How does a binder grip a mostly helical surface where small alanines and a glycine sit among bulky hydrophobic side chains and a few charges? That is the problem posed by a site on the ethyl tert-butyl ether degradation protein from Betaproteobacteria, approached here with a nanobody. All structures are modeled, so every effect on binding is a prediction rather than a measurement.

Target sequence: MEDRVVIKVSVYYPYTPDNRFDFTYYCNEHMPMVKDRLGDACQGIAVDRGISAEAPGSEPLYAAVCHLFFNSVEDFGAAFAPHEKEIMEDIPNYTDIKPVIQISEVLINARRSEHGPFHLHLPDTTA

Starting nanobody: EVQLVESGGGVVQPGGSLRLSCVASRITFGITFSAWYRQTPGNQRDWLATILFLGLELYADSVKGRFTVSRDNAKNTVYLQMNSLRPEDTALYYCRDNEQDYWGQGTLVTVSS

Predicted structure:
């Protein structure tokens, strides 16, 4: 693995009471196409269904969130650009929500392994 | 068969500004994206900026806040506005269309007092 900064592209679909989000299409049709088009540049994918916001019984802030992981902003741009139109034109097939996109540097990405202890490795944040 | 031609390079003093242009000549009309790179002698090409089809702009940390990428679709042209130039920005600058995996001749930027 090359010594690169890991980045995350987050696609947020803001919740409104009347919006539709078709998770079956999204998870079974849209996201497999996206993964195929992004190829080896894409290091990981997480897709979330919103459950709630902070207040008890409240609706979530986002109906859905997708996180795409890359080894660099350049890798994301190069992999996504040839397929941007196709990916964006598929959005009406699962939602009429206008997504909001944020690109972030991943400072910590720790997950418990299936059968091992959970360890947190702190990042080097020096400029 | 997209051909990309960079222009706008030259000699400028530190703190100065230059605007580079990247013109896509035909075959398939419509620049859907473009990326800018630069290269110093003896080193690999460094990515600087990308503008995506819907206008999302991506920047390397070394140029964020000083360089701005933009696009004029009517002219099939992508621009790199370079401000607050430093001697270390001296390099050969290239644009790239990820649909075609090739490099042009580039345009030379020299920042010297």
């Amino acid at each position: 693995m090359e010594d690169r900064v890991v980045i995350k592209v987050s696609v947020y679909y803001p919740y409104t009471p009347d919006n539709r989000f078709d998770f079956t299409y999204y998870c079974n049709e849209h996201m497999p196409m996206v993964k195929d088009r992004l190829g080896d540049a894409c290091q990981g994918i997480a897709v979330d269904r919103g459950i709630s916001a902070e207040a008890p019984g409240s609706e979530p802030l986002y109906a859905a969130v997708c996180h795409l992981f890359f080894n660099s902003v350049e890798d994301f741009g190069a992999a996504f650009a040839p397929h941007e139109k196709e990916i964006m034109e598929d959005i009406p097939n699962y939602t009429d929500i206008k997504p909001v996109i944020q690109i972030s540097e991943v400072l910590i990405n720790a997950r418990r392994s299936e059968h091992g202890p959970f360890h947190l490795h702190l990042p080097d944040t020096t400029a | 068969e997209v051909q990309l031609v960079e222009s706008g390079g030259g000699v400028v003093q530190p703190g100065g500004s230059l605007r580079l242009s990247c013109v896509a000549s035909r075959i398939t009309f419509g620049i859907t994206f473009s990326a800018w790179y630069r290269q110093t002698p003896g080193n690999q090409r460094d990515w600087l900026a990308t503008i995506l089809f819907l206008g999302l702009e991506l920047y390397a940390d070394s140029v964020k806040g000083r360089f701005t990428v933009s696009r004029d679709n009517a002219k099939n042209t992508v621009y790199l506005q370079m401000n607050s130039l430093r001697p270390e920005d001296t390099a050969l600058y290239y644009c790239r269309d990820n649909e075609q995996d090739y490099w042009g001749q580039g345009t030379l930027v020299t920042v010297s007092s």

Numbering runs sequentially along each chain and follows no antibody scheme. At the start, the nanobody's second binding loop, CDR2, supplies most of the interface through Leu52, Phe53, Leu54 and Leu58. Framework Trp47 rests on target Val73 and Glu74, CDR1's Phe33 on target Ala81, and CDR3's Asn98 on target Pro82. Each candidate is built from, and compared with, the best design so far, called the incumbent.

The first candidate carries Asn98→His, at the CDR3 residue touching target Pro82. Computed binding is essentially unchanged, and the mutation is set aside. Histidine leans on target Ala81 instead, apparently trading one modest contact for another.

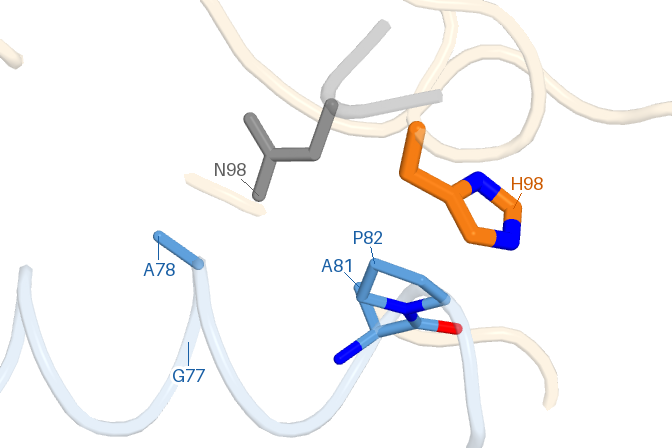
Asn98→His near target Ala78, Ala81 and Pro82, with the old side chain gray, the new one orange and target residues blue. Only one of the repeated predictions is pictured each time, with dashes for its possible hydrogen bonds; a bond that most other predictions lack is treated as absent in the text.

Leu58→Val shortens a CDR2 side chain that lies against target Val73 and Phe76. This candidate is expected to be a weaker binder. It has no reliable modeled pose, but valine, which branches closer to the backbone, plausibly cannot cover both hydrophobic partners.

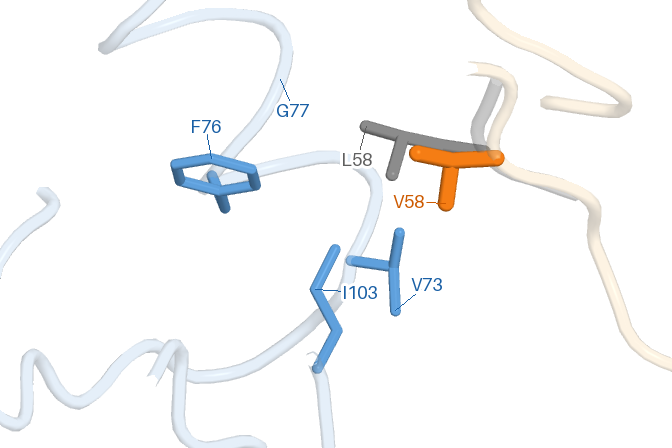
Leu58→Val, overlaid on the incumbent's pose beside target Val73 and Phe76.

Next comes Leu52→Met/Leu54→Trp/Asn98→Leu. Leu52 sits against target Phe76, Phe80 and Ala81; Leu54 touches target Met88 and hydrogen-bonds through its backbone to target Glu84; Asn98 meets target Pro82. Computed binding goes down. The new contacts are uncertain, and although tryptophan may be too bulky here, no single mutation can be blamed.

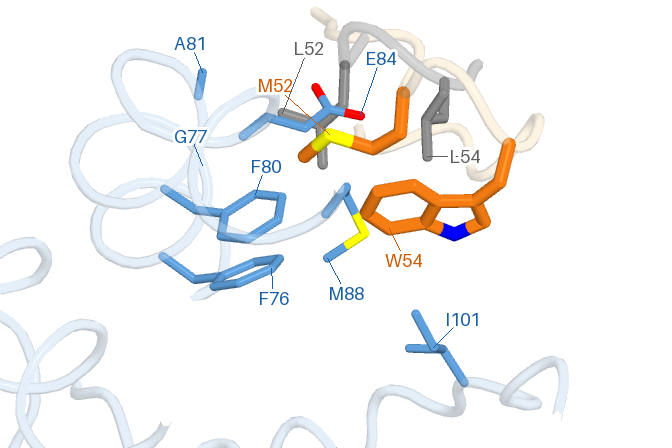
Leu54→Trp and Leu52→Met with target Phe76, Phe80, Glu84 and Met88.

Phe53→Lys/Leu54→His/Leu58→Phe alters both CDR2 residues whose backbones bond to target Glu84, along with the leucine on target Val73 and Phe76. The result is a poorer predicted binder, with no dependable placement on the target. Backbone bonds can in principle survive side-chain changes, so lost hydrophobic packing is one possible cause.

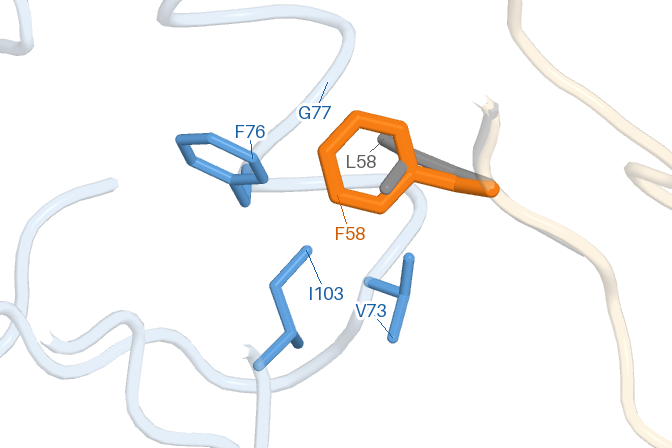
Leu58→Phe, superimposed on the incumbent's pose near target Val73, Phe76 and Ile103.

Leu54→Met changes only the CDR2 residue lying on target Met88. It is predicted to boost binding, and this candidate becomes the incumbent. Methionine preserves that contact and the backbone bond to target Glu84 while also reaching Ile101, on a target strand. Its longer, flexible, unbranched chain probably finds hydrophobic surface beyond leucine's reach.

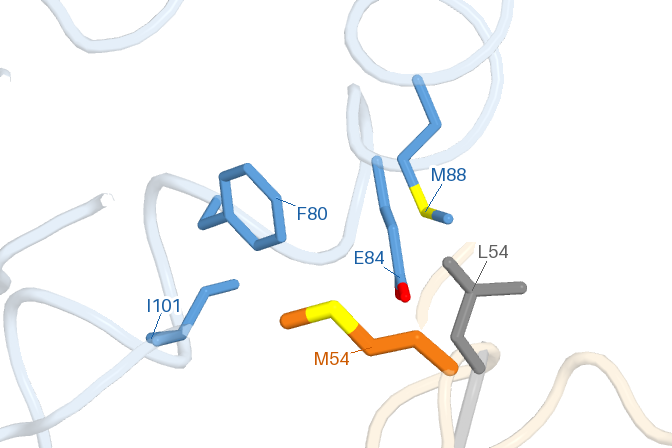
Leu54→Met among target Phe80, Glu84, Met88 and Ile101.

Thr32→Gln/Ser34→His/Met54→Asp replaces that methionine and two CDR1 residues: Thr32 grazes target Lys85, and Ser34 has no consistent partner. Computed binding falls sharply, and no trustworthy pose emerges. Aspartate would put a negative charge among hydrophobic groups and close to target Glu84, a likely penalty, though the CDR1 mutations may contribute.

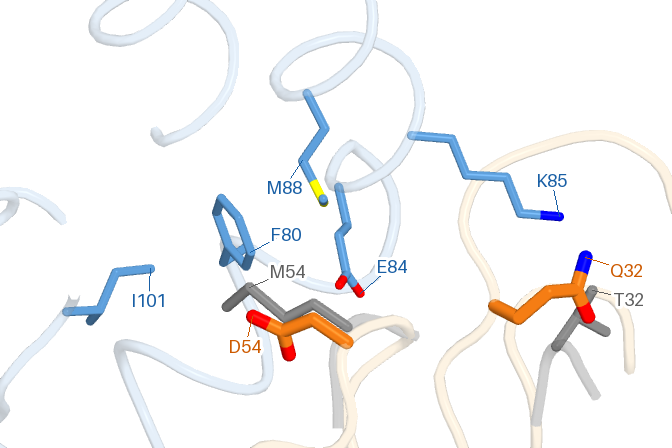
Met54→Asp and Thr32→Gln, overlaid on the incumbent's pose with target Glu84, Lys85, Met88 and Ile101.

In Leu52→Asn/Leu56→Ile/Glu99→Trp, the outgoing Leu52 contacts target Phe76, Phe80 and Ala81, Leu56 only brushes target Phe76 and Ile103, and CDR3's Glu99 makes no lasting contact. This is a much poorer predicted binder. Its pose is unresolved, but a polar amide seems a poor substitute for leucine against two aromatic rings.

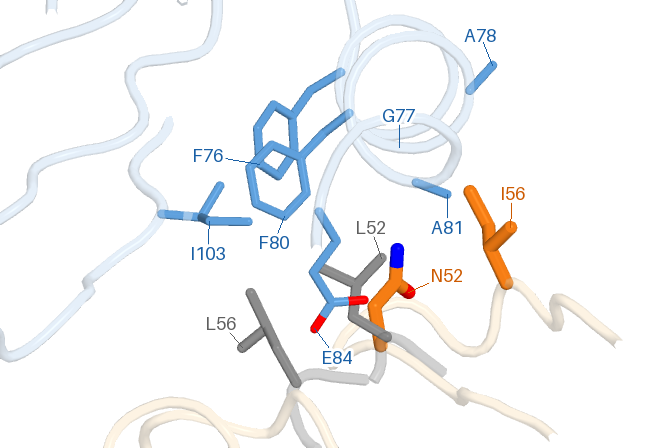
Leu52→Asn and Leu56→Ile facing target Phe76, Phe80, Ala81 and Ile103.

Thr32→Ser/Phe53→Leu/Asn98→Phe involves all three loops. Thr32 skims target Lys85, Phe53 lies on target Glu84, and Asn98, in this incumbent, touches target Ala81. Computed binding rises sharply, and all three mutations are carried forward. Ser32 has no regular contact, Leu53 retains both the packing and the backbone bond with target Glu84, and Phe98 spreads across target Ala78, Ala81 and Pro82. A flat ring suits such a low, nonpolar surface and may explain the gain, but its effect cannot be separated from the others.

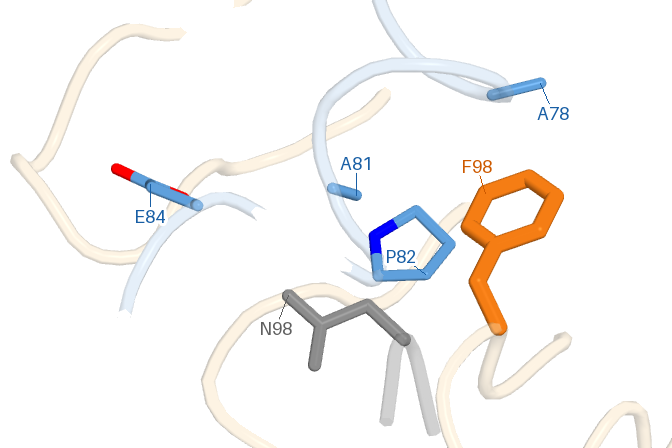
Asn98→Phe beside target Ala78, Ala81 and Pro82.

Leu58→Val is now tried on the new incumbent, where the leucine still meets target Val73 and Phe76. The mutation is predicted to diminish binding greatly, again leaving no credible pose. As it is the only change, leucine's length or shape appears to matter in both backgrounds.

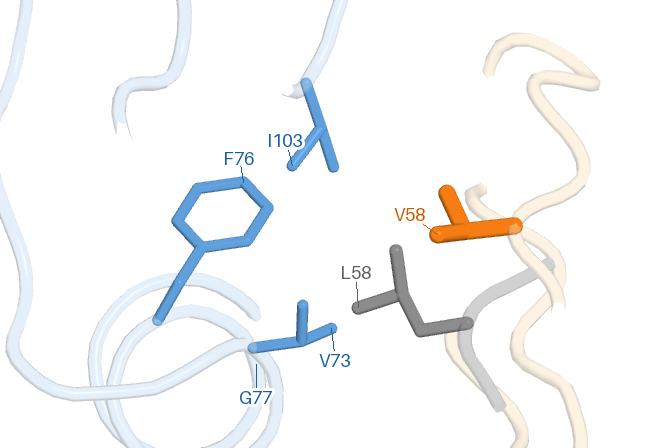
Leu58→Val with target Val73, Phe76, Gly77 and Ile103.

Leu52→Tyr/Leu58→Ile/Phe98→Tyr changes the two leucines that share target Phe76 and the ring over target Ala78, Ala81 and Pro82. The candidate is expected to be a far weaker binder, and its contacts cannot be assigned. The added hydroxyls may be costly to bury, and isoleucine, though the same size as leucine, branches differently.

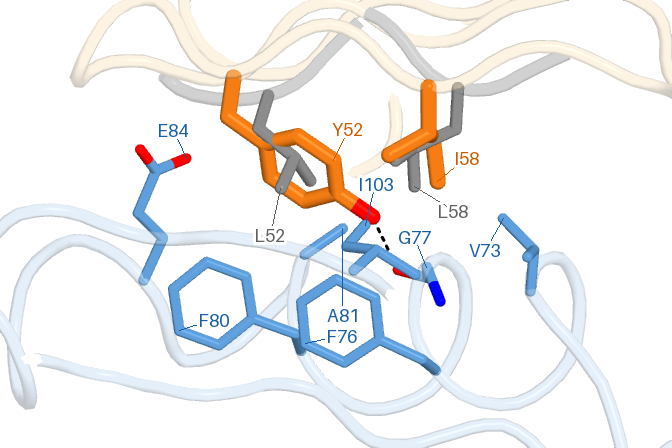
Leu52→Tyr and Leu58→Ile near target Val73, Phe76, Phe80 and Ala81.

Ser32→Gly/Met54→Ile pairs a CDR1 residue lacking a steady partner with the methionine that now touches target Phe80, Glu84, Met88 and Ile101. Computed binding declines. Gly32 stays out of contact, while Ile54 holds on to target Glu84 and Met88 but loses Phe80 and Ile101. This fits the idea that methionine's reach matters, although glycine could also affect its own loop.

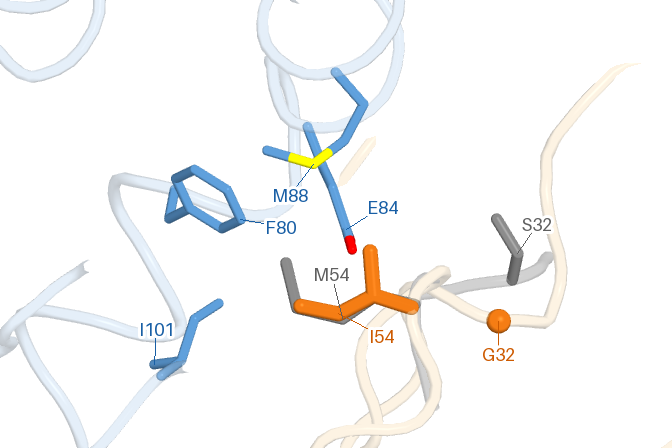
Met54→Ile and Ser32→Gly, shown with target Phe80, Glu84, Met88 and Ile101.

Leu52→Asn/Leu58→Ala replaces the CDR2 leucines that together cover target Val73, Phe76, Phe80 and Ala81. Predicted binding drops steeply, with no convincing pose. Making one side chain polar and cutting the other to a methyl group probably removes much of the cover from this hydrophobic patch.

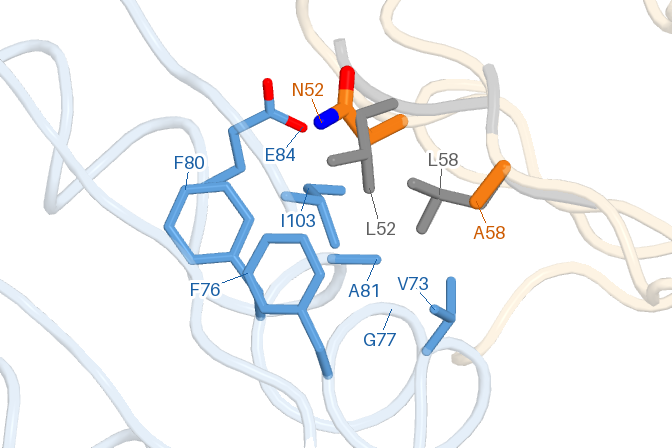
Leu52→Asn and Leu58→Ala, placed on the incumbent's pose by target Val73, Phe76 and Phe80.

With Leu58→Val/Phe98→Leu, smaller hydrophobic residues replace the leucine on target Val73 and Phe76 and the ring on target Ala78, Ala81 and Pro82. A much poorer predicted binder results. Val58 touches target Val73 and Ile103 but misses Phe76, and Leu98 keeps only target Ala81. The binder's Leu56 picks up target Phe76, evidently without making up the difference. Hydrophobic character seems insufficient without the size to span each patch.

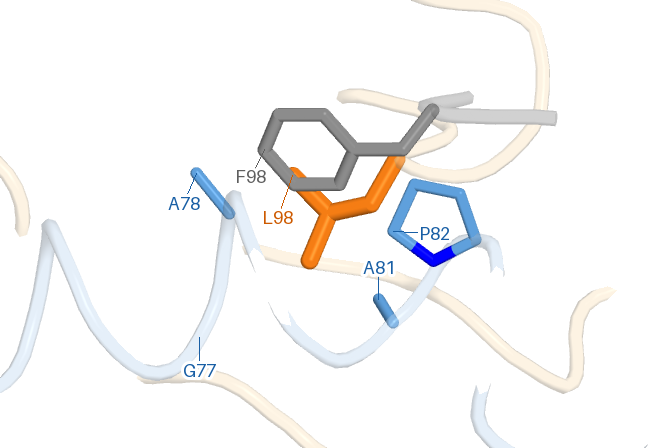
Phe98→Leu next to target Ala78, Ala81 and Pro82.

Phe29→Asp/Gln100→Gly mutates one residue in CDR1 and one in CDR3, neither in sustained contact with the target. Computed binding goes up, making this the incumbent. The new residues form no steady contacts either, so the interface does not explain the gain; an effect on loop conformation is possible.

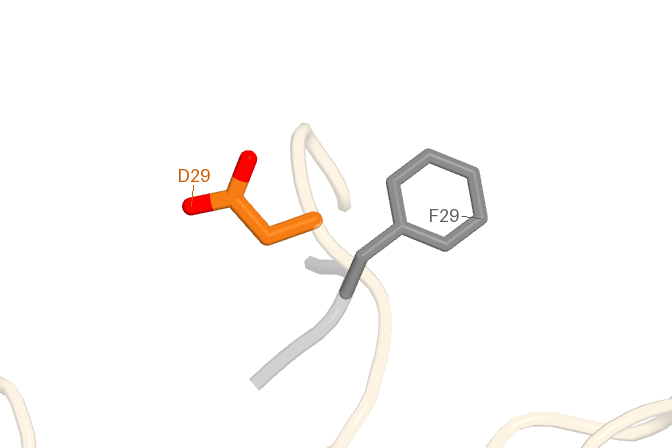
Phe29→Asp, with no target residue near enough to be drawn.

Phe33→Asn/Leu58→Phe/Phe98→Thr removes both rings that lie on target Ala81 and Pro82 and enlarges the residue on target Val73 and Phe76. The combination is predicted to diminish binding. Asn33 hydrogen-bonds to target Glu84 and the backbone of target Ala81, and Phe58 adds target Gly77 and Ile103. However, Thr98 gives up target Ala78, and Leu53 loses a contact with target Lys85. New hydrogen bonds must repay the cost of shedding water, and these may not offset the lost packing.

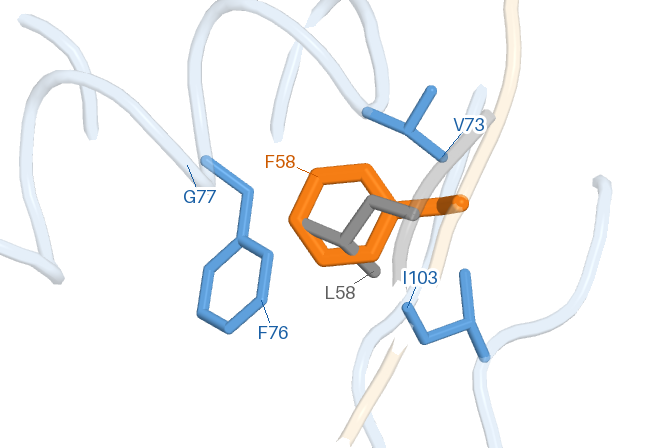
Leu58→Phe alongside target Val73, Phe76, Gly77 and Ile103.

Phe33→Gly strips away the CDR1 side chain resting on target Ala81 and Pro82. This candidate is expected to be a stronger binder and takes over as the incumbent. Gly33 scarcely reaches target Ala81, while Leu53 and Met54 lose their contacts with target Lys85 and Met88, respectively. These losses do not account for an improvement. Perhaps removing the ring relieves crowding, or glycine lets the loop adopt a more favorable shape.

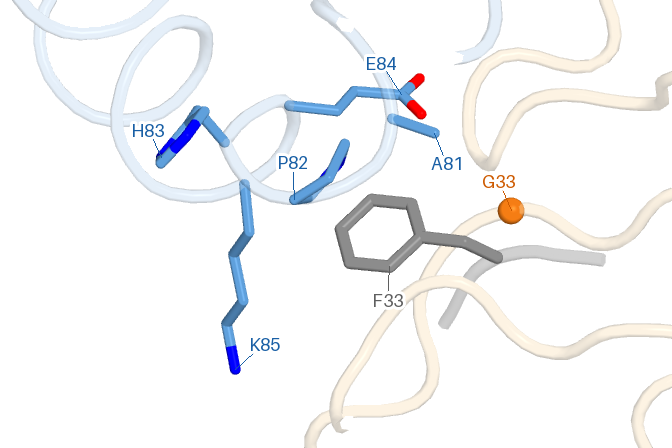
Phe33→Gly near target Ala81, Pro82, Glu84 and Lys85.

Gly30→Glu adds a negative charge at a CDR1 position with no stable target contact. Computed binding holds about level, so the incumbent stays. Although target Lys85 is in the vicinity, the glutamate forms no persistent interaction and probably remains in water.

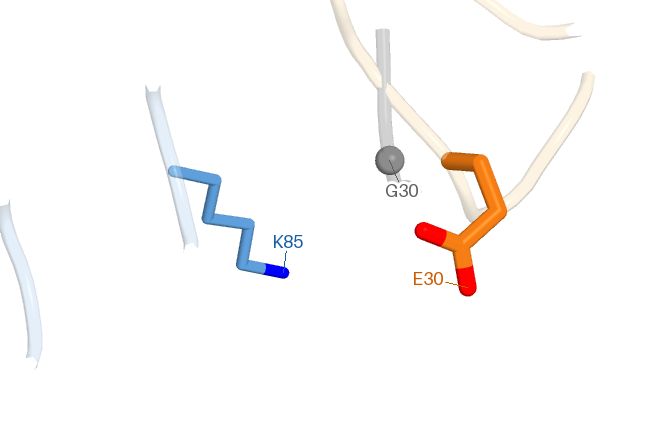
Gly30→Glu, shown with target Lys85.

Gly33→Ala/Leu58→His/Phe98→Glu changes the glycine grazing target Ala81, the leucine on target Val73 and Phe76, and the ring across target Ala78, Ala81 and Pro82. It is predicted to diminish binding severely. Ala33 meets target Ala81, His58 adds target Gly77 and Ile103, and other CDR2 residues gain contacts with target Glu84, Lys85 and Met88, while Glu98 retains only target Ala81. Polar and charged groups on nonpolar surfaces likely cost more than the added contacts return.

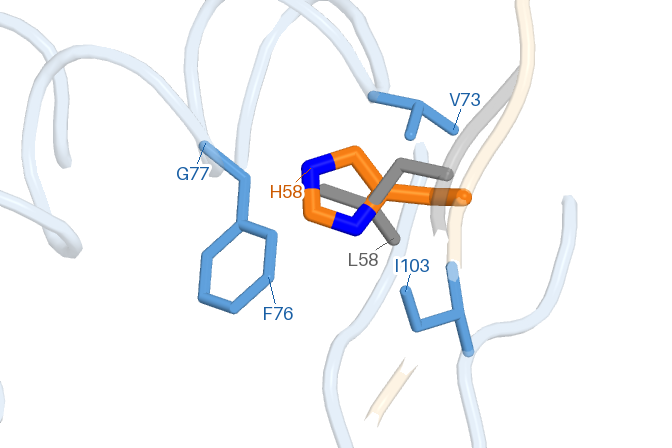
Leu58→His among target Val73, Phe76, Gly77 and Ile103.

Gly33→Ser/Ser34→Thr modestly enlarges two CDR1 neighbors, the first just brushing target Ala81 and the second without a regular partner. Predicted binding is about the same, and neither mutation is kept. Ser33 settles against target Ala81 and hydrogen-bonds to target Glu84, a bond that may merely replace those made with water.

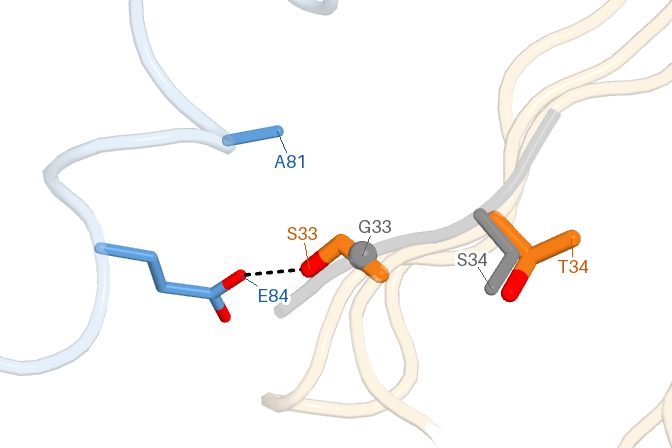
Gly33→Ser and Ser34→Thr with target Ala81 and Glu84.

The best design overall is therefore the incumbent carrying Phe29→Asp/Thr32→Ser/Phe33→Gly/Phe53→Leu/Leu54→Met/Asn98→Phe/Gln100→Gly. It is a far better predicted binder than the starting nanobody, and its interface is modeled with confidence.

Final sequence: EVQLVESGGGVVQPGGSLRLSCVASRITDGISGSAWYRQTPGNQRDWLATILLMGLELYADSVKGRFTVSRDNAKNTVYLQMNSLRPEDTALYYCRDFEGDYWGQGTLVTVSS

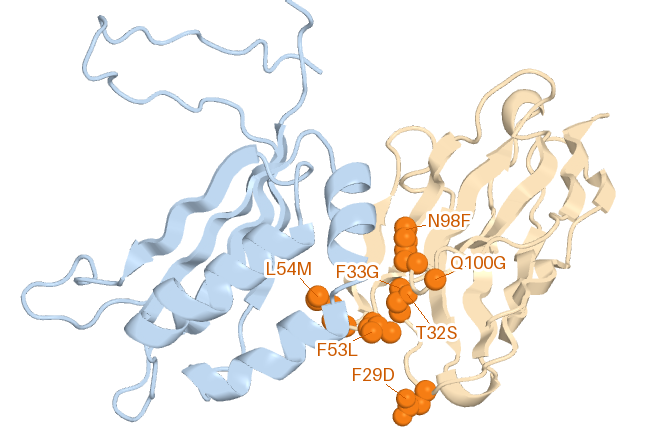
The whole final complex, with the target pale blue, the binder pale orange and the side chains that differ from the start as orange spheres.

For this target, the predictions favor a binder with closely fitted hydrophobic side chains, concentrated in CDR2. Leu52 covers target Phe76, Phe80 and Ala81, and Leu58 spans target Val73 and Phe76, flanked by Trp47 on target Val73 and Glu74 and Leu56 on target Ile103. The case for Leu58 is direct, whereas Leu52 is only ever mutated alongside other residues. Binder position 54 does best with methionine, long and flexible enough to reach target Phe80 and Ile101, while the backbone at 53 and 54 supplies hydrogen bonds to target Glu84. In CDR3, the favored designs lay Phe98 across target Ala78, Ala81 and Pro82. In CDR1, position 33 is better small, with glycine preferred to phenylalanine and serine apparently tolerated.

The predictions argue against shortening Leu58 and, on the evidence of combined mutations, against shrinking Phe98 or putting polar or charged groups in place of the hydrophobic residues at binder positions 52, 54, 58 and 98. They also give no reason to pursue extra contacts or hydrogen bonds for their own sake: what appears to count is how well each side chain's shape and polarity match the surface beneath it.